Side chains at a nanobody interface with calpastatin

A helical tryptophan, lying near a loop rich in acidic residues, marked the binding site on the target, a bacterial protein annotated as calpastatin. Every structure and every effect on binding described here was computed, and none was measured.

Target sequence: MSYDLERFVTAQNSQQTYEHALAELRAGRKTSHWMWFVFPQLAGLGRSAMARAYAISNLHEAQAYLEHPVLGPRLVTAAESVLTQRAHTAEQILGDIDALKLWSSMTLFAHADAGQTVFRSVLDAFFDGEEDPGTLERL

Starting nanobody: QLQLVESGGGLVQAGGSMRLSCAASGSISGKYMGWHRQAPGKQRELVAAIFRRLTMYDDSVKGRFTISRDNTKNTVYLQMNSLKVEDTAVYYCARSASERGDLRWYWGQGTQVTVSS

Folding the sequences together gives this model.
């Protein structure tokens, strides 16, 4: 099975997007546009051209994403950076729309690798341990 | 057993407004609450949902419908503005709960919304 995971590497490397995303998360406030590339969500949840271009097609692609030598560690580090901001709500860090993307993304990746606990930790800290029904219905 | 009771439906002219209410028999605090609708001959579809302060909308209603909740009254609302004939449906209040992928749905009995041209 072949997925174009390099589209995420390209987007995250462009103009230091991943590094800016980490800095904004650690400062507790997203100020630039990187959500689609850094916290991808399952297909069928977003309607924009960007949401479709960077949608994860299924659970197998999410598993491949986590196994990718660049993308997997980056997603874990990004989720850990969110966890440094427990004093804020997801909405305060990201805004309402992107908080929903975080919820969807963490639900997806929690199911992609049960052995990686960081995604569940984000759900617990920011979403009362609740999983996104939109993602669950599409898995 | 949690009961969800919808009210506020009825007949309205296109372009008009209507507010639906969903009274819950127990606490809805911290729970995923939603409005779904089923038009004649169609599948039930999500219209809007609220989880804590986060709101979600189907594209067909975004900008026209607003979901809100009052946790002290255990009530969820759907404010529907600029109504279209296509919004005609039975509207159901719903609650979901999940734990590690075990999704469960609780449904109200529904309230009819009819939009006339």
């Amino acid at each position: 099975m072949s997925y174009d995971l390099e589209r995420f590497v390209t987007a995250q490397n462009s103009q230091q997007t991943y590094e800016h995303a980490l800095a904004e998360l650690r400062a507790g406030r997203k100020t630039s546009h990187w959500m689609w590339f850094v916290f991808p969500q399952l297909a069928g949840l977003g309607r924009s051209a960007m949401a479709r271009a960077y949608a994860i097609s299924n659970l197998h692609e999410a598993q491949a994403y986590l196994e990718h030598p660049v993308l997997g560690p980056r997603l874990v580090t990004a989720a850990e950076s969110v966890l440094t901001q427990r004093a804020h709500t997801a909405e305060q860090i990201l805004g309402d729309i992107d908080a929903l993307k975080l919820w969807s993304s963490m639900t997806l990746f929690a199911h992609a690798d049960a052995g990686q606990t960081v995604f569940r930790s984000v759900l617990d800290a920011f979403f009362d341990g609740e999983e996104d029904p939109g993602t669950l219905e599409r898995l | 057993q949690l009961q969800l009771v919808e009210s506020g439906g009825g007949l309205v002219q296109a372009g008009g407004s209507m507010r639906l209410s969903c009274a819950a028999s127990g606490s809805i605090s911290g729970k995923y609450m939603g409005w779904h609708r089923q038009a004649p001959g169609k599948q039930r579809e999500l219209v809007a949902a609220i989880f804590r302060r986060l709101t979600m909308y189907d594209d067909s209603v975004k900008g026209r419908f607003t979901i809100s909740r009052d946790n002290t009254k255990n009530t969820v609302y759907l404010q529907m503005n600029s109504l279209k004939v296509e919004d005609t449906a039975v509207y159901y209040c719903a609650r979901s709960a999940s734990e590690r992928g075990d999704l469960r749905w609780y449904w109200g009995q529904g309230t009819q919304v009819t939009v006339s041209s």

Numbering ran sequentially along each chain, without an antibody scheme. Each design was built on and compared with the reference, the best design so far, initially the starting nanobody.

The first design carried L103M in CDR3, where the leucine had rested against target P133 and E137. It was predicted to weaken binding greatly. No reliable complex emerged, so a preference for leucine's branched shape over flexible methionine could only be inferred.

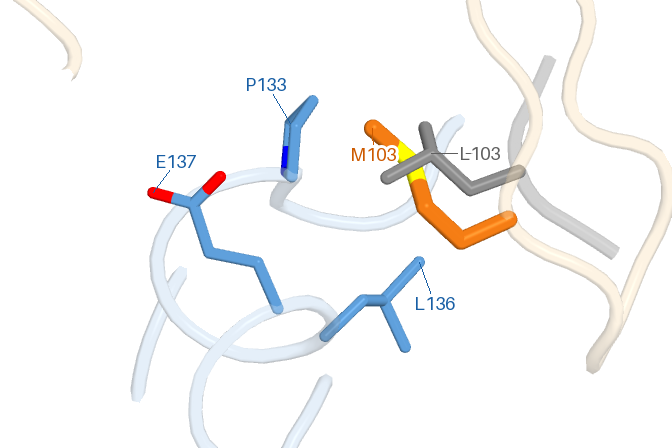
L103M near target P133, L136 and E137, with the old side chain gray, the new one orange and target residues blue. These views use one predicted model apiece and draw its polar contacts as dashes; a bond that most other predictions lack is treated as absent in the text.

G30H in CDR1 and T55R in CDR2 replaced residues that had only grazed target D128 and L100, respectively. Predicted binding stayed about the same. The histidine hydrogen-bonded to D128 and the arginine remained peripheral, while binder R52 lost its hydrogen bond to the target F126 backbone, perhaps cancelling the gain.

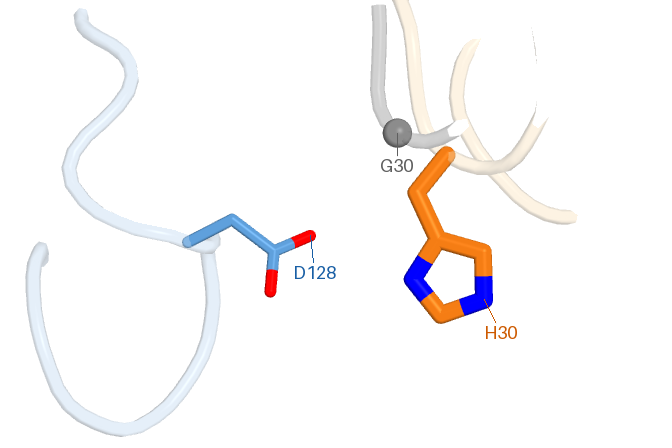
G30H beside target D128.

In CDR3, A97G was paired with S98K. The alanine had brushed target E130, and the serine had hydrogen-bonded to the backbone of target E131. The pair was predicted to weaken binding sharply, and the nanobody could not be placed with confidence. Glycine may have loosened the loop, or lysine may have been too long.

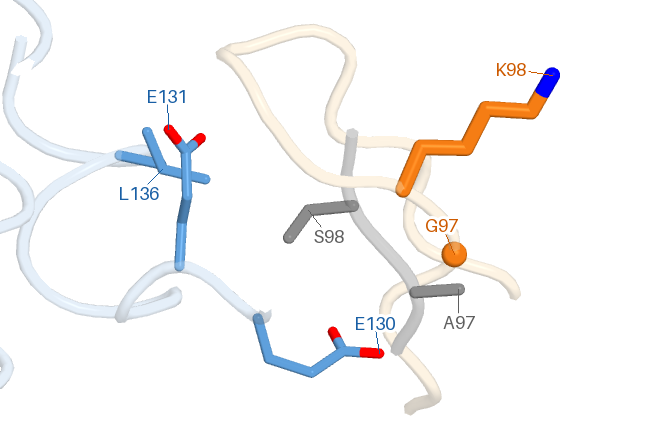
A97G and S98K near target E130, E131 and L136.

S98A replaced the same serine, alongside E99R at a glutamate with no lasting target contact. This design was predicted to strengthen binding greatly and became the reference. Binder A98 lay against target E131 and hydrogen-bonded through its backbone to E130 and E131. Binder R99 lay along target G129 and E130, forming a salt bridge with E130 and a hydrogen bond to the D128 backbone. Binder R100 also met target R120. A positive charge plausibly suited this acidic loop, although neither replacement was tested alone.

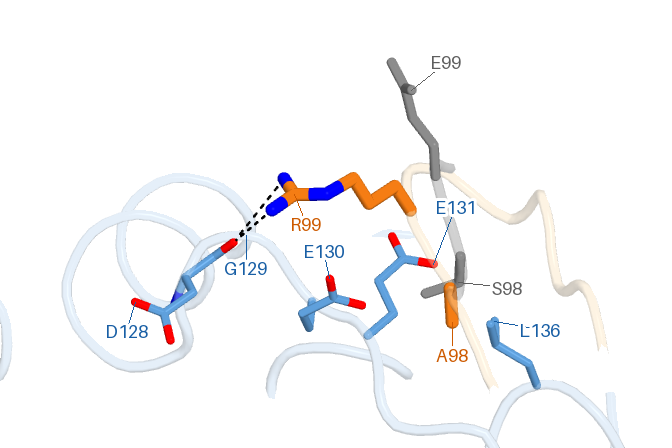
S98A and E99R with target D128, G129, E130 and E131.

R53Y and L54I altered CDR2, where the arginine had formed a salt bridge with target D96 and the leucine had nestled among target E91, D96, A99 and L100. Together they were predicted to weaken binding. Tyrosine scarcely reached D96, and isoleucine lost touch with A99. Its different branching may have fitted less well, but either replacement could have been responsible.

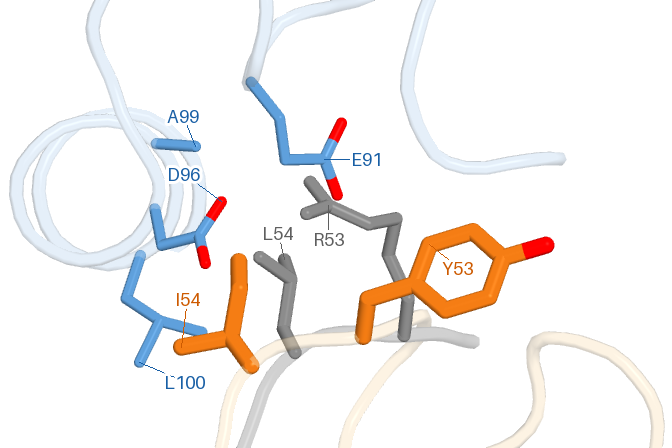
R53Y and L54I among target E91, D96, A99 and L100.

S96L replaced a CDR3 serine that had sat against target P133. It was predicted to weaken binding severely. No dependable arrangement of the complex was found, possibly because the space beside the proline ring was too small for leucine.

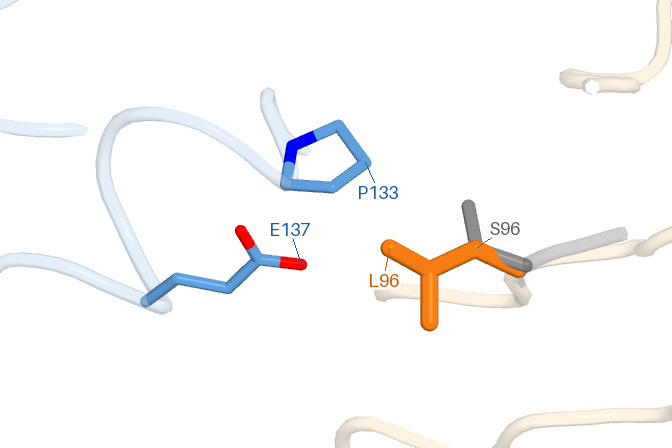
S96L near target P133 and E137.

R100E reversed the charge of a CDR3 arginine that had leaned on the similarly charged target R120 while its backbone hydrogen-bonded to target E131. The replacement was predicted to weaken binding. Glutamate kept the backbone bond but lost the R120 contact and formed no salt bridge, suggesting that arginine's packing had outweighed any repulsion.

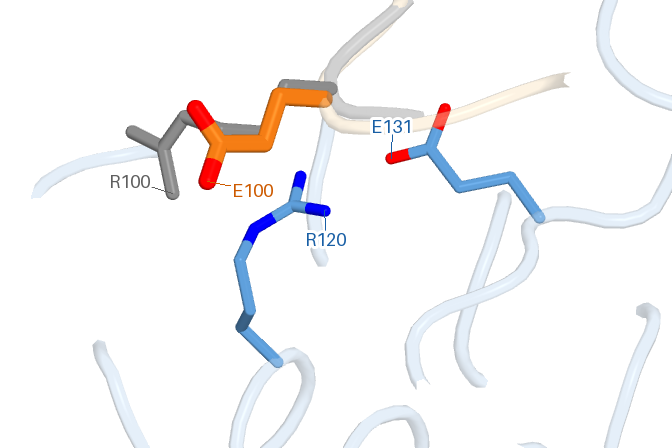
R100E with target R120 and E131.

R53S and M56E replaced the CDR2 arginine paired with target D96 and a methionine resting on target L100. This combination was predicted to weaken binding. Serine hydrogen-bonded to target E91, while glutamate hardly reached L100. A carboxylate was probably a poor partner for that nonpolar side chain.

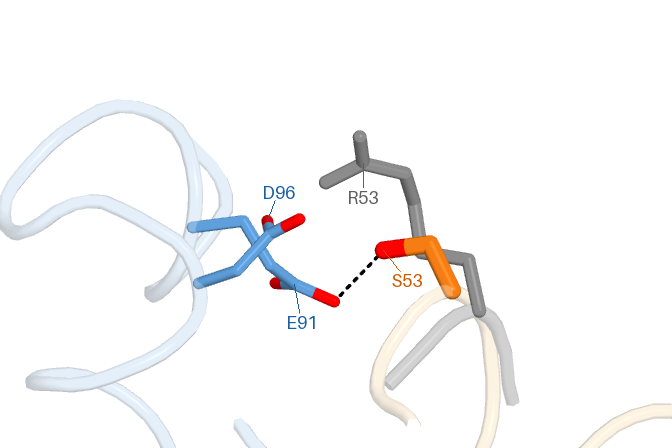
R53S near target E91 and D96.

A97L enlarged the CDR3 alanine that had skimmed target E130. Predicted binding was essentially unchanged. Leucine found no stable partner, which suggested that this side chain contributed little. Binder A98 lost its backbone hydrogen bond to E130 at no evident cost.

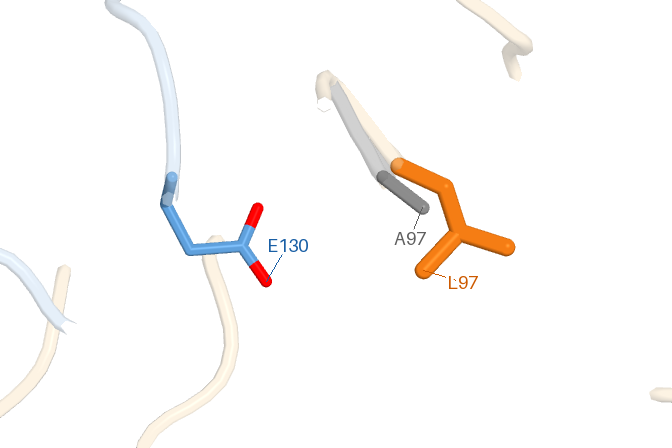
A97L beside target E130.

T55V exchanged a hydroxyl for a methyl group on a CDR2 residue at the fringe of target L100. It was predicted to leave binding much as it was. Valine made equally faint contact, consistent with a tolerant edge position.

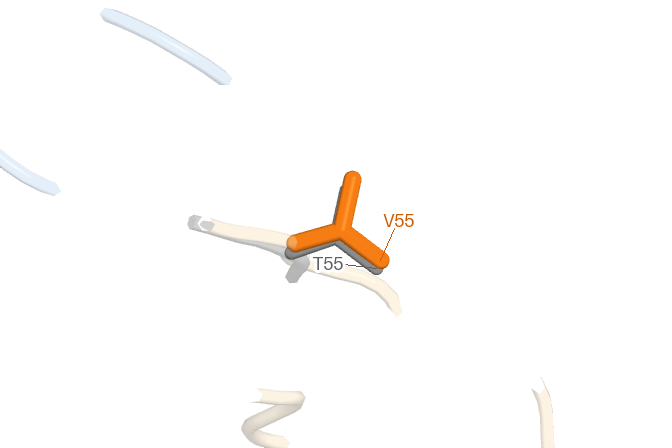
T55V, with no target residue close enough to be drawn.

R99E and W105F changed the CDR3 arginine that had engaged target D128 through E130 and a tryptophan that had touched and hydrogen-bonded to target E137. They were predicted to weaken binding greatly. Glutamate held no steady contact, phenylalanine only brushed E137, and binder A98 lost its backbone bonds to the acidic loop. Charge repulsion and the missing hydrogen-bond donor may both have contributed.

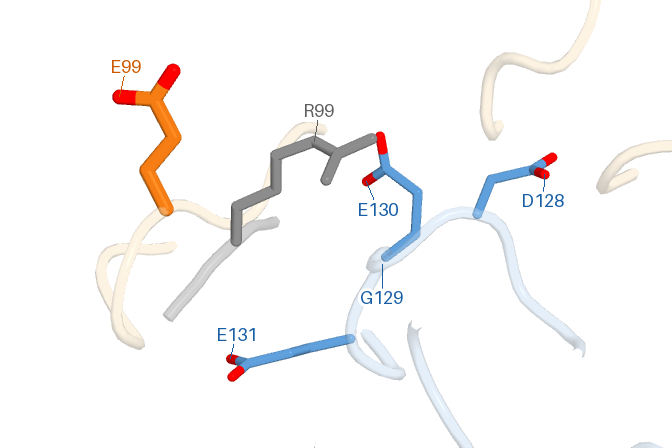
R99E near target D128, G129, E130 and E131.

Y32V removed a CDR1 aromatic ring that had lain against target W103 and P133. It was predicted to weaken binding. Valine kept those neighbours and added target E130, but other contacts shifted: binder M56 moved from target L100 to P133, and binder A98 lost its backbone hydrogen bonds. The larger ring may have held the interface in register.

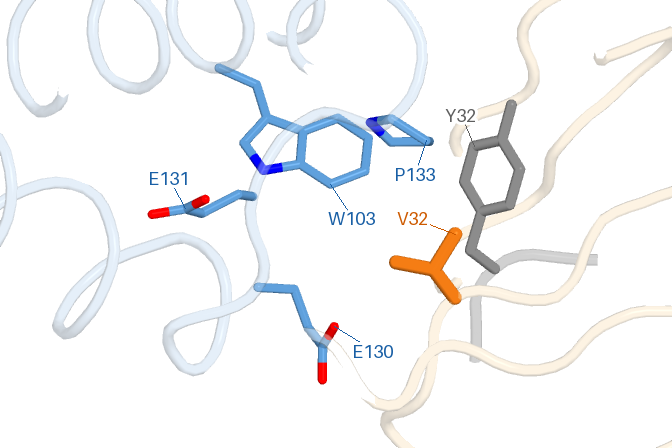
Y32V with target W103, E130, E131 and P133.

R53S, on its own, replaced the arginine that had formed the salt bridge with target D96. It was predicted to strengthen binding and was carried into the reference. Serine again hydrogen-bonded to target E91, so a small polar group apparently served better than the long charged one. The comparison also pointed to M56E as the harmful half of the earlier pair.

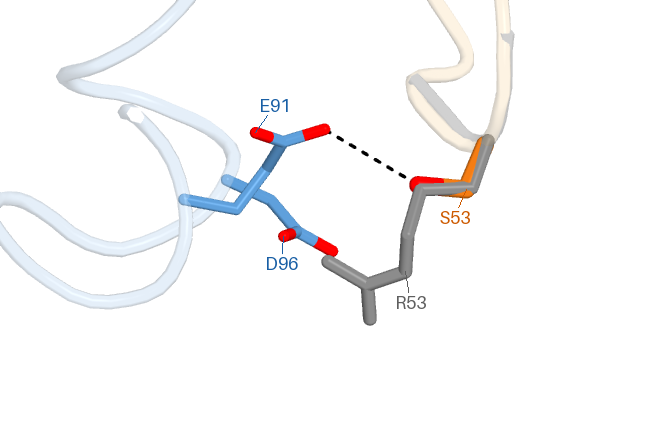
R53S beside target E91 and D96.

S96A and W105Y replaced the CDR3 serine against target P133 and the tryptophan that had touched P133 and hydrogen-bonded to target E137. The design was predicted to strengthen binding and became the reference. Alanine stayed against P133, while tyrosine touched E137 and preserved the hydrogen bond. A small nonpolar group and a slimmer aromatic donor may have fitted more comfortably, though their contributions were not separated.

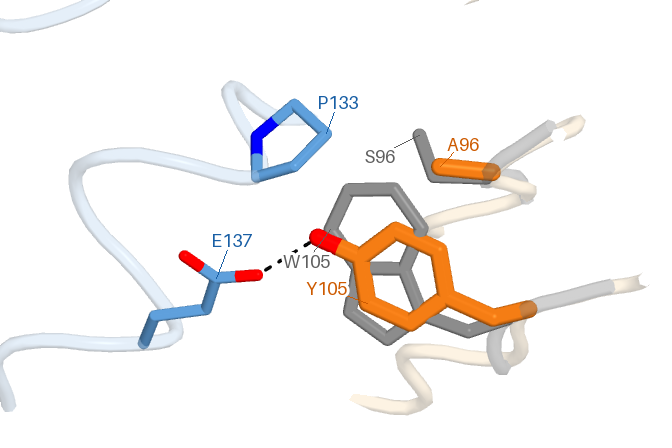
S96A and W105Y near target P133 and E137.

L54F and A97F put phenylalanine in place of the leucine among target E91, D96, A99 and L100, and of the alanine grazing target E130. They were predicted to weaken binding substantially. Binder F54 additionally reached target F127, binder F97 stayed marginal, and binder A98 lost its backbone bond to E130. These contacts did not readily explain so large a loss, although crowding was possible.

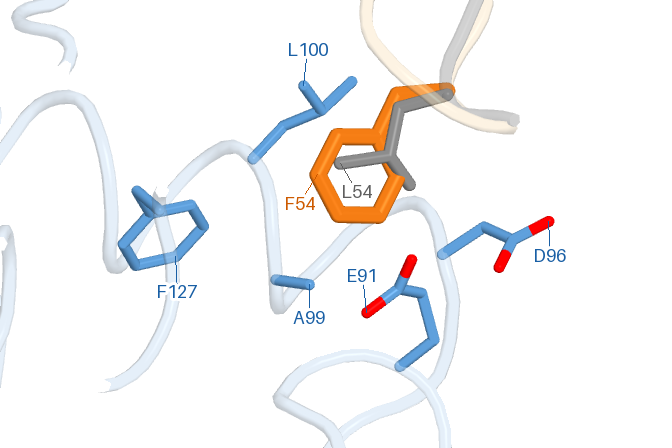
L54F among target E91, D96, A99, L100 and F127.

M56Q and A98S replaced the methionine lying on target L100 and W103 and the alanine whose backbone had bonded to target E130 and E131. The pair was predicted to weaken binding greatly. Glutamine retained only L100, and serine hydrogen-bonded to the E131 backbone without alanine's backbone pairing. The salt bridge to target E130 passed from binder R99 to R95. Added polarity at either position may have disturbed the fit.

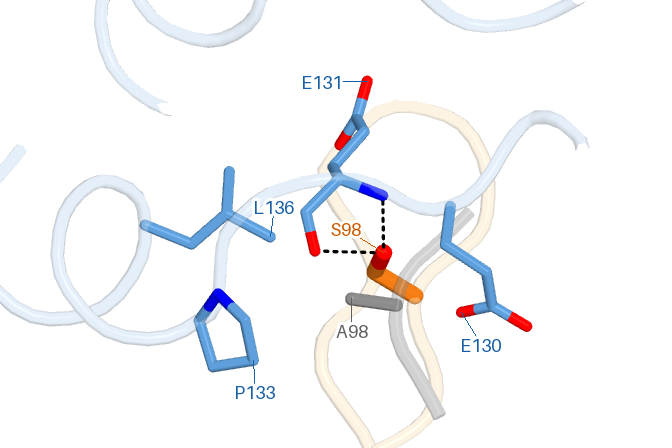
A98S near target E130, E131, P133 and L136.

The best design overall carried R53S, S96A, S98A, E99R and W105Y. Its interface was modelled with confidence, and it was predicted to bind far more strongly than the start.

Final sequence: QLQLVESGGGLVQAGGSMRLSCAASGSISGKYMGWHRQAPGKQRELVAAIFRSLTMYDDSVKGRFTISRDNTKNTVYLQMNSLKVEDTAVYYCARAAARRGDLRYYWGQGTQVTVSS

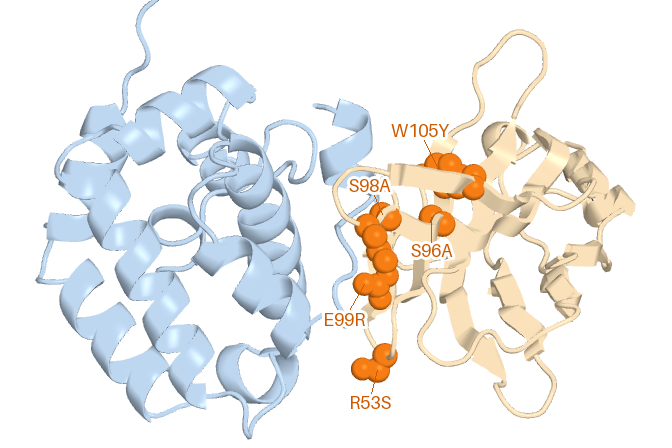
The final complex, with the target pale blue, the binder pale orange and side chains that differ from the start as orange spheres.

The predictions favored a CDR3 that paired its backbone with the target's acidic loop, with alanine at binder position 98 and arginines at 99 and 100. Around target P133 and E137, they favored a small residue at binder position 96, leucine at 103 and an aromatic hydrogen-bond donor at 105. The helical surface around target L100 and W103 was best covered by binder Y32, L54 and M56, with a small polar serine at 53. Binder F51 against target W103, and the salt bridges from binder R52 and D59, also belonged to the modelled interface but were never varied. Binder position 55 was tolerant, and 97 accepted leucine. The predictions argued against bulk at binder position 96, loss of the ring at 32 and acidic side chains at 56 or 100. Less directly, through paired replacements, they also argued against an acid at 99 and larger residues at 54 or 98.